A tryptophan, the bulkiest residue of the binding site, lies on a mostly helical surface of a DUF6455 domain-containing protein from Thalassobaculum, among aliphatic side chains and a few charged ones. The binder is a 126-residue nanobody. Structures and effects on binding here all come from computer predictions, and none is measured.

Target sequence, possibly one domain of the protein: MLGTRWVEEHSALFGRMAERKGVDWSKVTGPADAIAVRHAVHACLSCRDVAACRTALDAPADTPQDMEFCPNRELFERFTRTG

Starting nanobody: QVQLVESGGGPVEAGGSLRLSCAASGRFSYSAVDAWFRQAPGKEREFLSVLSLRDGRTSIADSVKGRFTMSRDPAKITVYLQMNGLKPEDTAVYYCAAGAIFIGGLITSEDFFDDWGQGTQVTVSS

In silico complex, binder last:
Amino acid sequence: MLGTRWVEEHSALFGRMAERKGVDWSKVTGPADAIAVRHAVHACLSCRDVAACRTALDAPADTPQDMEFCPNRELFERFTRTG
Amino acid sequence: QVQLVESGGGPVEAGGSLRLSCAASGRFSYSAVDAWFRQAPGKEREFLSVLSLRDGRTSIADSVKGRFTMSRDPAKITVYLQMNGLKPEDTAVYYCAAGAIFIGGLITSEDFFDDWGQGTQVTVSS
Repeated sequence: MLGTRWVEEHSALFGRMAERKGVDWSKVTGPADAIAVRHAVHACLSCRDVAACRTALDAPADTPQDMEFCPNRELFERFTRTG
Repeated sequence: QVQLVESGGGPVEAGGSLRLSCAASGRFSYSAVDAWFRQAPGKEREFLSVLSLRDGRTSIADSVKGRFTMSRDPAKITVYLQMNGLKPEDTAVYYCAAGAIFIGGLITSEDFFDDWGQGTQVTVSS
């Protein structure tokens, strides 16, 4: 809120990162999983590495990118199709 | 913080229609999606529908698809649940909820949503 644009940008980047990591939302099947995703969205809304996130996601999907900055790295791995 | 207030509930005869409204008010905060749930006596809250406030996309539960429709008034930050063909089984308290992101209706657990209204009673007589 600080600005509506802050929320819109971070929410869009959350969705793009999940897609890039191959997240399968159908694996979110119970209350604990839903709570974890909700917390991850809010962790992203508090994240200050927007420039790094945007740069990594603007690169082609087949180009290796360092994504260690992302606070949700482990959450996305938990819900990937192959995980 | 978002405060949500449902309205439009009440008694209705089977086969009838109601339109529920959910209005947001209070201090400014973000909200990217609104959803409707209901809770019948003795049952858990049941997901009904979700709408993206950004672009109007919706998803609706199979149990009410074809009878219930969710829509919005973007000028007033109000969402609606149009309920047609009501049955006694639709008797419940109906709640609106708000969350931070639209994930195509794939996450339908009540625990995904941040803020909730107090509910409005719908009672369908046979």

Numbering runs sequentially along each chain, not by an antibody scheme. At the start, the nanobody's CDR3 makes most of the contacts. Its Ile101 rests on target Ser11, Phe14 and Val41, Ile103 and Leu106 on Trp25, and Ile107 on Val28 and Val37. Further along CDR3, Asp111, Phe112 and Asp114 gather around the target's Arg38.

Each step mutates the nanobody and is compared with the incumbent, the best design so far. The first changes tyrosine 30 to leucine in CDR1 and phenylalanine 112 to glutamine in CDR3, and predicted binding is weaker. Tyr30 lies against target Val7, and Phe112 covers Val37 and Arg38. With both rings gone, the model cannot place the nanobody reliably. Lost hydrophobic contact is a plausible cause, but the two mutations cannot be separated.

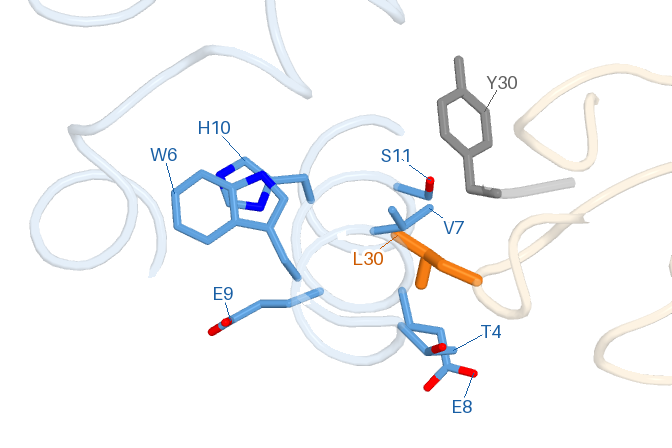
Tyrosine 30 to leucine near target Val7, Glu8 and Ser11, with the old side chain gray, the new one orange and target residues blue. These views use one predicted model apiece and draw its polar contacts as dashes; the text counts only contacts that most of the models share.

Mutating isoleucine 107 to alanine in CDR3 is predicted to diminish binding. The isoleucine meets target Val28 and Val37, while the alanine variant has no dependable pose. A methyl group is probably too short to cover those valines.

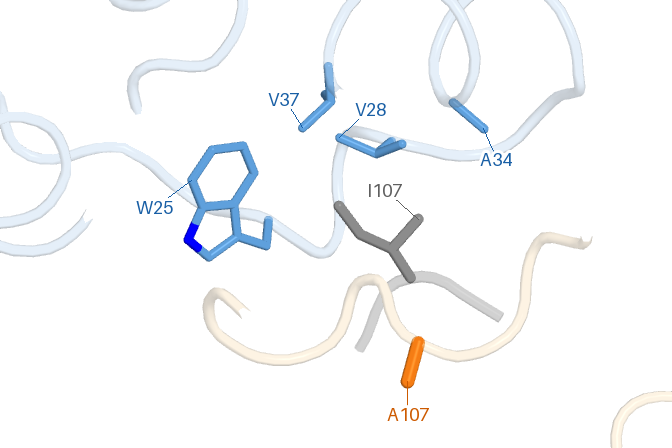
Isoleucine 107 to alanine beside target Trp25, Val28, Ala34 and Val37.

With isoleucine 107 to leucine, the nanobody is predicted to bind worse, and its placement is again uncertain. Leucine matches isoleucine in size and hydrophobicity but branches one carbon further out, so the fit against the target valines seems to depend on shape too.

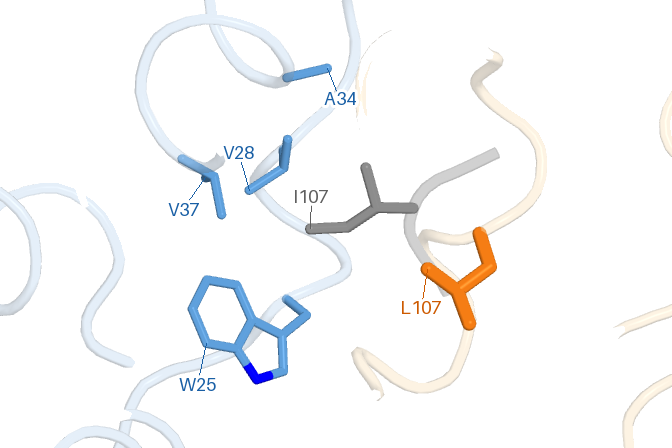
Isoleucine 107 to leucine with target Trp25, Val28, Ala34 and Val37.

Next come tyrosine 30 to glutamine and alanine 32 to tyrosine, both in CDR1. The modelled interface improves greatly, and this design becomes the incumbent. Residue 30 exchanges its contact with target Val7 for a hydrogen bond to Glu8 that involves backbone. The nanobody's Ser29 and Ser31 also bond to Glu8, and its Phe28 gains a backbone hydrogen bond with Thr4. Residue 32 has no lasting target contact before or after. The loop appears to settle into a polar network suited to the glutamate, though this step cannot assign credit to either mutation.

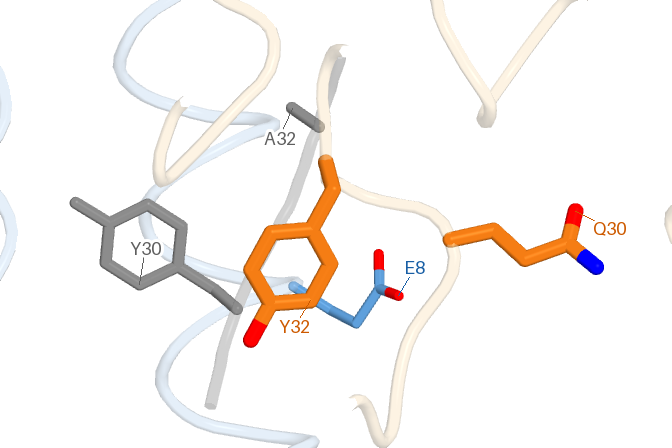
Tyrosine 30 to glutamine and alanine 32 to tyrosine, shown with target Glu8.

Combining phenylalanine 28 to isoleucine in CDR1 with aspartate 114 to phenylalanine in CDR3 makes predicted binding much weaker. In the incumbent, Phe28 touches and bonds to target Thr4, while Asp114 forms a salt bridge with Arg38 and a hydrogen bond with His42. No trustworthy pose remains. A phenyl ring cannot replace the carboxylate's polar interactions, which makes position 114 a suspect, but neither mutation is tested alone.

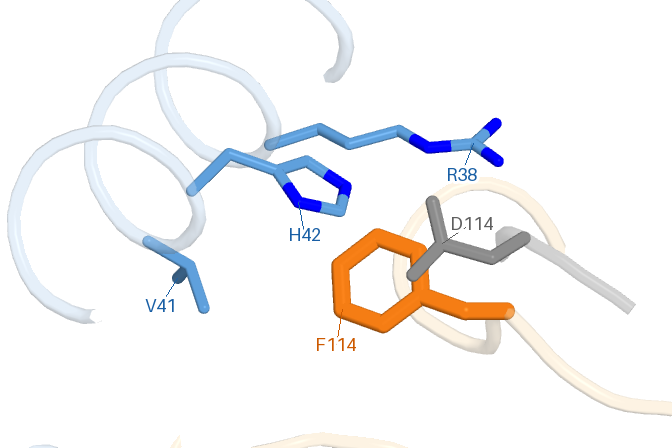
Aspartate 114 to phenylalanine near target Arg38, Val41 and His42.

Changing isoleucine 101 to phenylalanine in CDR3 is predicted to boost binding, and it is carried forward. The isoleucine sits among target Ser11, Phe14, Val41 and Leu45, a largely hydrophobic patch that a ring may fill better. Phe101 makes a backbone hydrogen bond with Ser11. Nearby, the nanobody's Phe102 reaches Phe14 and Trp25 and its Ser29 meets Thr4, although Gln30 and Ser31 lose their bonds to Glu8 and Ile103 leaves Phe14.

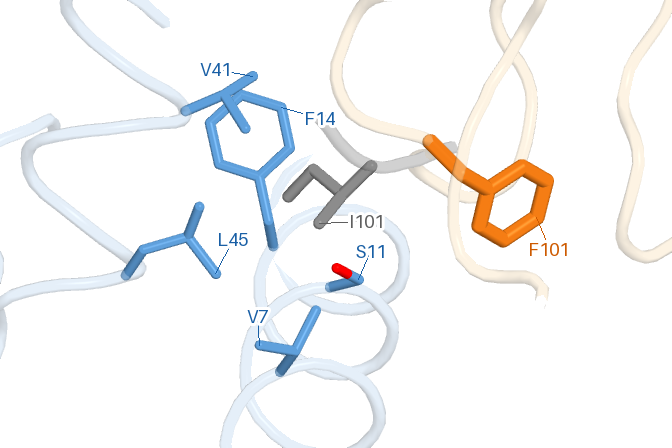
Isoleucine 101 to phenylalanine among target Val7, Ser11, Phe14, Val41 and Leu45.

After phenylalanine 28 to threonine, predicted binding is stronger, and this variant takes over as incumbent. The ring lies across target Leu2, Gly3, Thr4 and Val7, whereas threonine pairs with Thr4 backbone to backbone. The nanobody's Ser29 shifts from Glu8 to Val7, Gln30 regains its bond to Glu8, and Arg54 in CDR2 bonds to Ser11. Phe101 gives up its own bond to Ser11, and Phe102 leaves Phe14. A smaller side chain may let the two backbones align more closely.

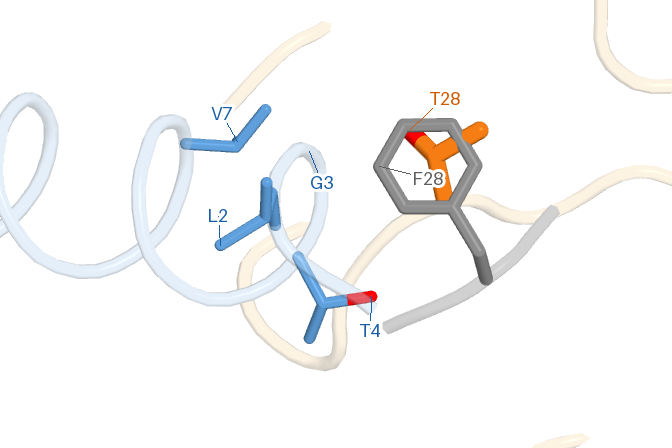
Phenylalanine 28 to threonine alongside target Leu2, Gly3, Thr4 and Val7.

The pairing of glutamine 30 to tyrosine with phenylalanine 113 to tyrosine in CDR3 is predicted to be harmful. Tyr30 only grazes target Glu8, without the hydrogen bond, and residue 113 stays at the fringe of Arg38 either way. The nanobody's Phe101 slips off Val7 and His10, and Ile107 off Trp25, suggesting a disturbance beyond the mutated positions.

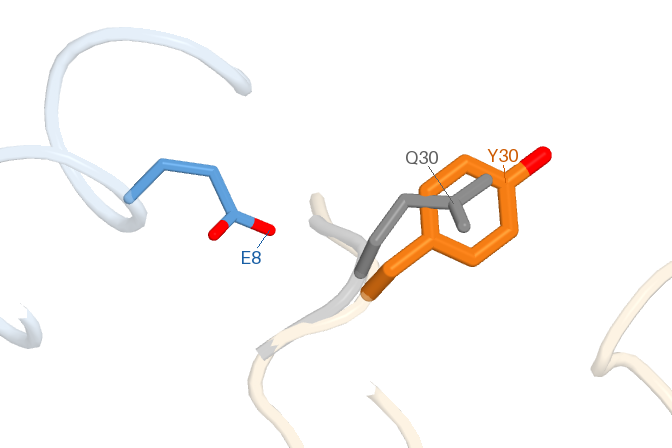
Glutamine 30 to tyrosine next to target Glu8.

When glutamine 30 to tyrosine comes with alanine 100 to leucine in CDR3, the modelled interface deteriorates sharply. Leu100 presses on target Val41, His42 and Leu45, which alanine merely skims, and the nanobody's Phe102 gains hydrophobic contacts. Yet Tyr30 misses the Glu8 bond, Arg54 lets go of Ser11, and Phe101 loses Val7 and His10. The leucine may crowd Phe101, which shares Val41 and Leu45 with it, though its own effect is not isolated.

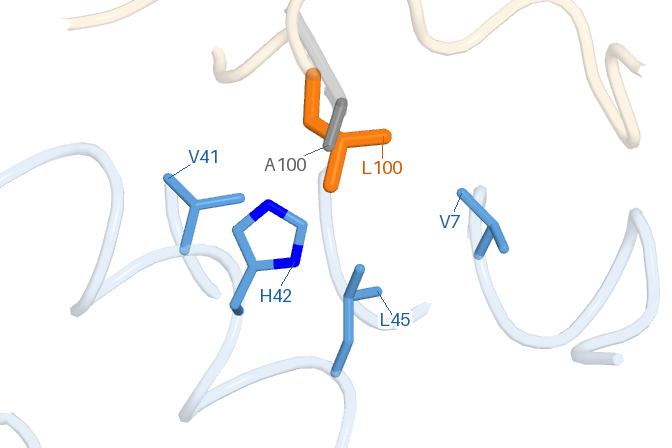
Alanine 100 to leucine near target Val7, Val41, His42 and Leu45.

A variant carrying serine 31 to alanine in CDR1 and phenylalanine 113 to tyrosine is predicted to bind worse. Both positions remain marginal, 31 near target Glu8 and Ser11, and 113 near Arg38. The nanobody's Ser29 picks up Glu8, but Phe101 loses Val7 and Phe102 its backbone bond with Ser11. The mutated residues' own contacts do little to explain this.

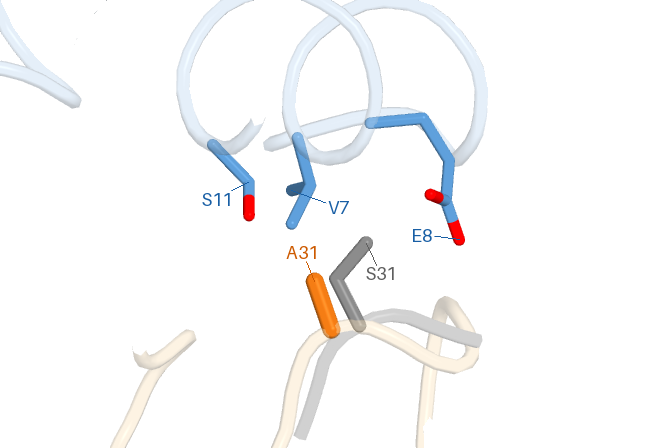
Serine 31 to alanine by target Val7, Glu8 and Ser11.

Isoleucine 107 to arginine is predicted to diminish binding greatly. The incumbent's isoleucine rests on target Trp25 and Val28, and with arginine the model finds no convincing arrangement. A long, charged side chain seems ill suited to this nonpolar patch, consistent with the preference for isoleucine's shape over alanine and leucine.

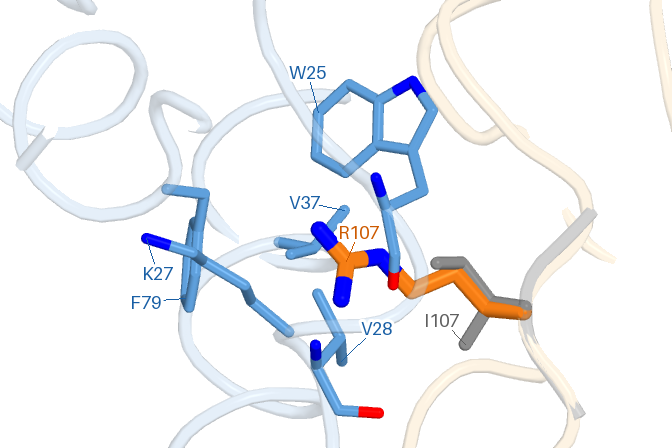
Isoleucine 107 to arginine near target Trp25, Lys27, Val28, Val37 and Phe79.

For glycine 104 to leucine in CDR3, predicted binding is far weaker. Glycine just brushes target Gly15 and Trp25, and the leucine variant cannot be placed with confidence. There may be no room for a side chain, or the loop may need backbone angles that glycine adopts most easily.

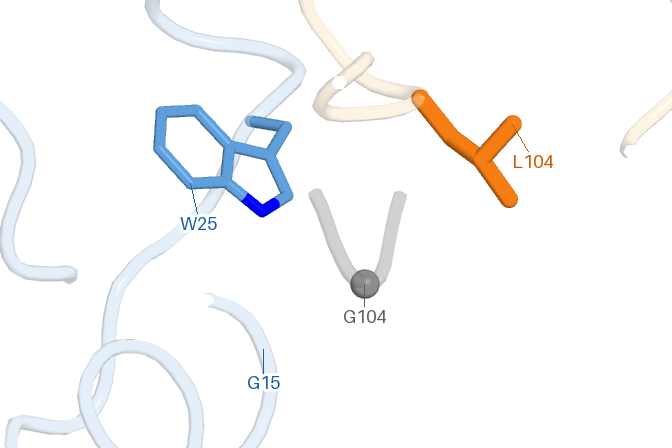
Glycine 104 to leucine beside target Gly15 and Trp25.

Together, glycine 104 to asparagine and serine 109 to phenylalanine, both in CDR3, are predicted to be very harmful. Asn104 hardly meets target Trp25. Phe109 spreads over Val28, Thr29, Gly30 and Ala34, where serine only skims Ala34, and the nanobody's Leu106 and Arg54 find new packing. However, Thr28 loses its backbone pairing with Thr4, Gln30 its bond to Glu8, and Arg54 its bond to Ser11. The added surface apparently fails to make up for these losses.

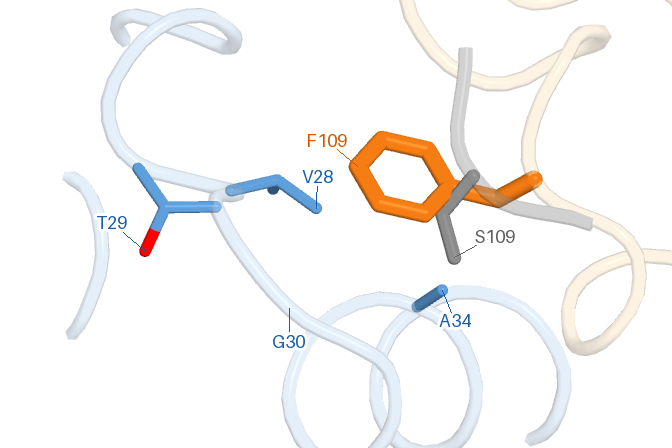
Serine 109 to phenylalanine with target Val28, Thr29, Gly30 and Ala34.

With leucine 106 to valine in CDR3, the modelled interface deteriorates markedly. Neither side chain holds a consistent target contact at this stage, so direct contacts offer no explanation. The nanobody's Ile107 gains Val37, while Gln30 loses its Glu8 bond and Phe101 leaves Val7 and His10. Leucine may help maintain the loop's shape.

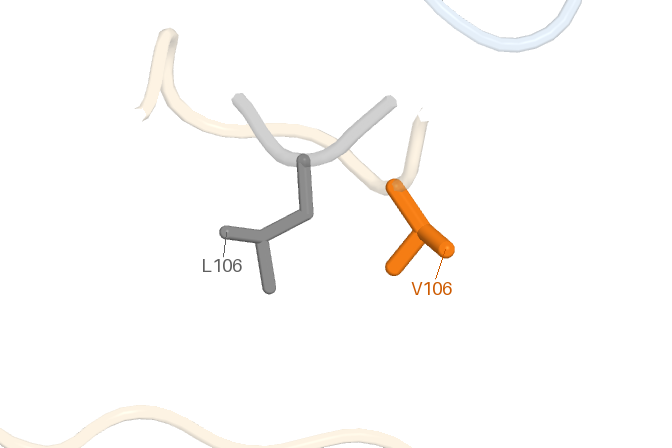
Leucine 106 to valine, with no target residue near enough to draw.

Putting glutamine 30 to tyrosine together with glycine 104 to asparagine gives a design predicted to bind much worse. Tyr30 has no stable target contact in place of the Glu8 bond, and Asn104 only brushes Trp25. The nanobody's Arg54 loses Ser11, and Phe101 loses Val7 and His10. Asparagine may share leucine's difficulty in replacing this glycine.

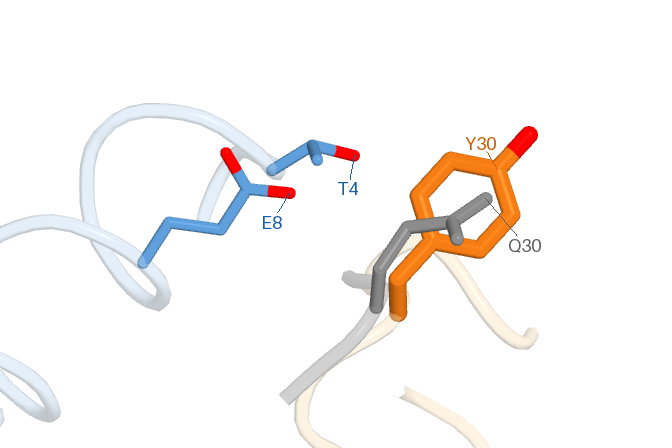
Glutamine 30 to tyrosine near target Thr4 and Glu8.

On its own, glutamine 30 to tyrosine leaves predicted binding weaker. The bond to target Glu8 disappears, along with the nanobody's Thr28 backbone pairing with Thr4 and Phe101's contacts with Val7 and His10. New packing by its Arg54, Ala100 and Phe102 evidently does not compensate. This isolates a preference for glutamine, and suggests that the mutations at 100 and 104 contribute to the larger drops seen when they accompany Tyr30.

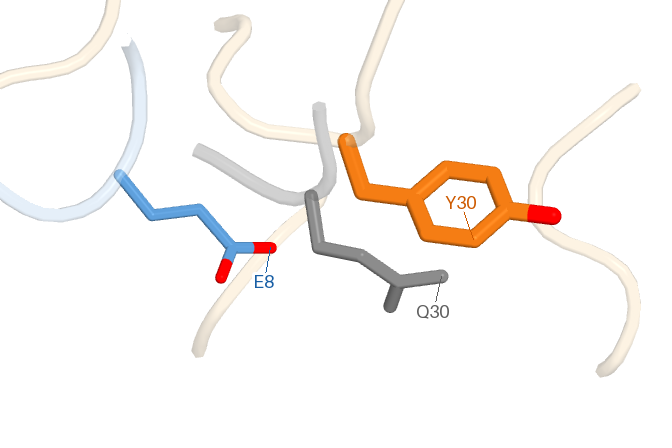
Glutamine 30 to tyrosine shown against target Glu8.

The best design overall carries phenylalanine 28 to threonine, tyrosine 30 to glutamine, alanine 32 to tyrosine and isoleucine 101 to phenylalanine. It is predicted to bind far better than the start, with moderate confidence in the modelled interface.

Final nanobody: QVQLVESGGGPVEAGGSLRLSCAASGRTSQSYVDAWFRQAPGKEREFLSVLSLRDGRTSIADSVKGRFTMSRDPAKITVYLQMNGLKPEDTAVYYCAAGAFFIGGLITSEDFFDDWGQGTQVTVSS

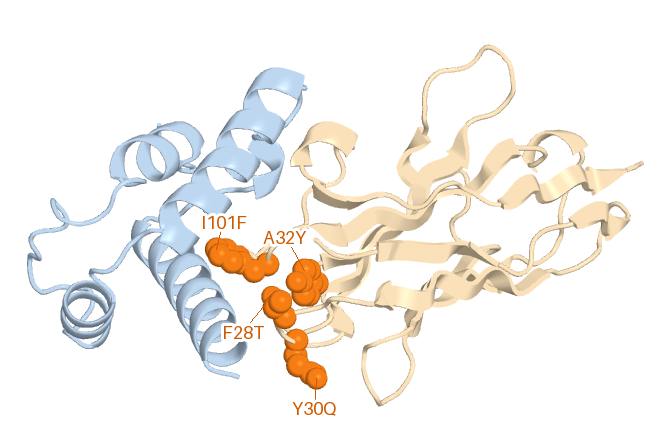
The whole final complex, with the target pale blue, the nanobody pale orange and side chains that differ from the start as orange spheres.

Against this target, the predictions favor a hydrophobic CDR3 flanked by polar contacts. Nanobody position 101 suits an aromatic ring, which reaches target Val7, His10, Ser11, Phe14, Val41, Cys44 and Leu45. Position 107 prefers isoleucine against Trp25 and Val28, with Ile103 also covering the tryptophan. In CDR1, a small threonine at 28 and a glutamine at 30 go with hydrogen bonds to target Thr4 and Glu8. The nanobody's Asp111, Phe112 and Asp114 hold the Arg38 region and look worth keeping, though none is tested alone. The predictions argue against tyrosine at 30, alanine, leucine or arginine at 107, replacing Gly104, and shortening Leu106. Extra bulk at 100 or 109, tried only alongside other mutations, adds contacts without a predicted benefit.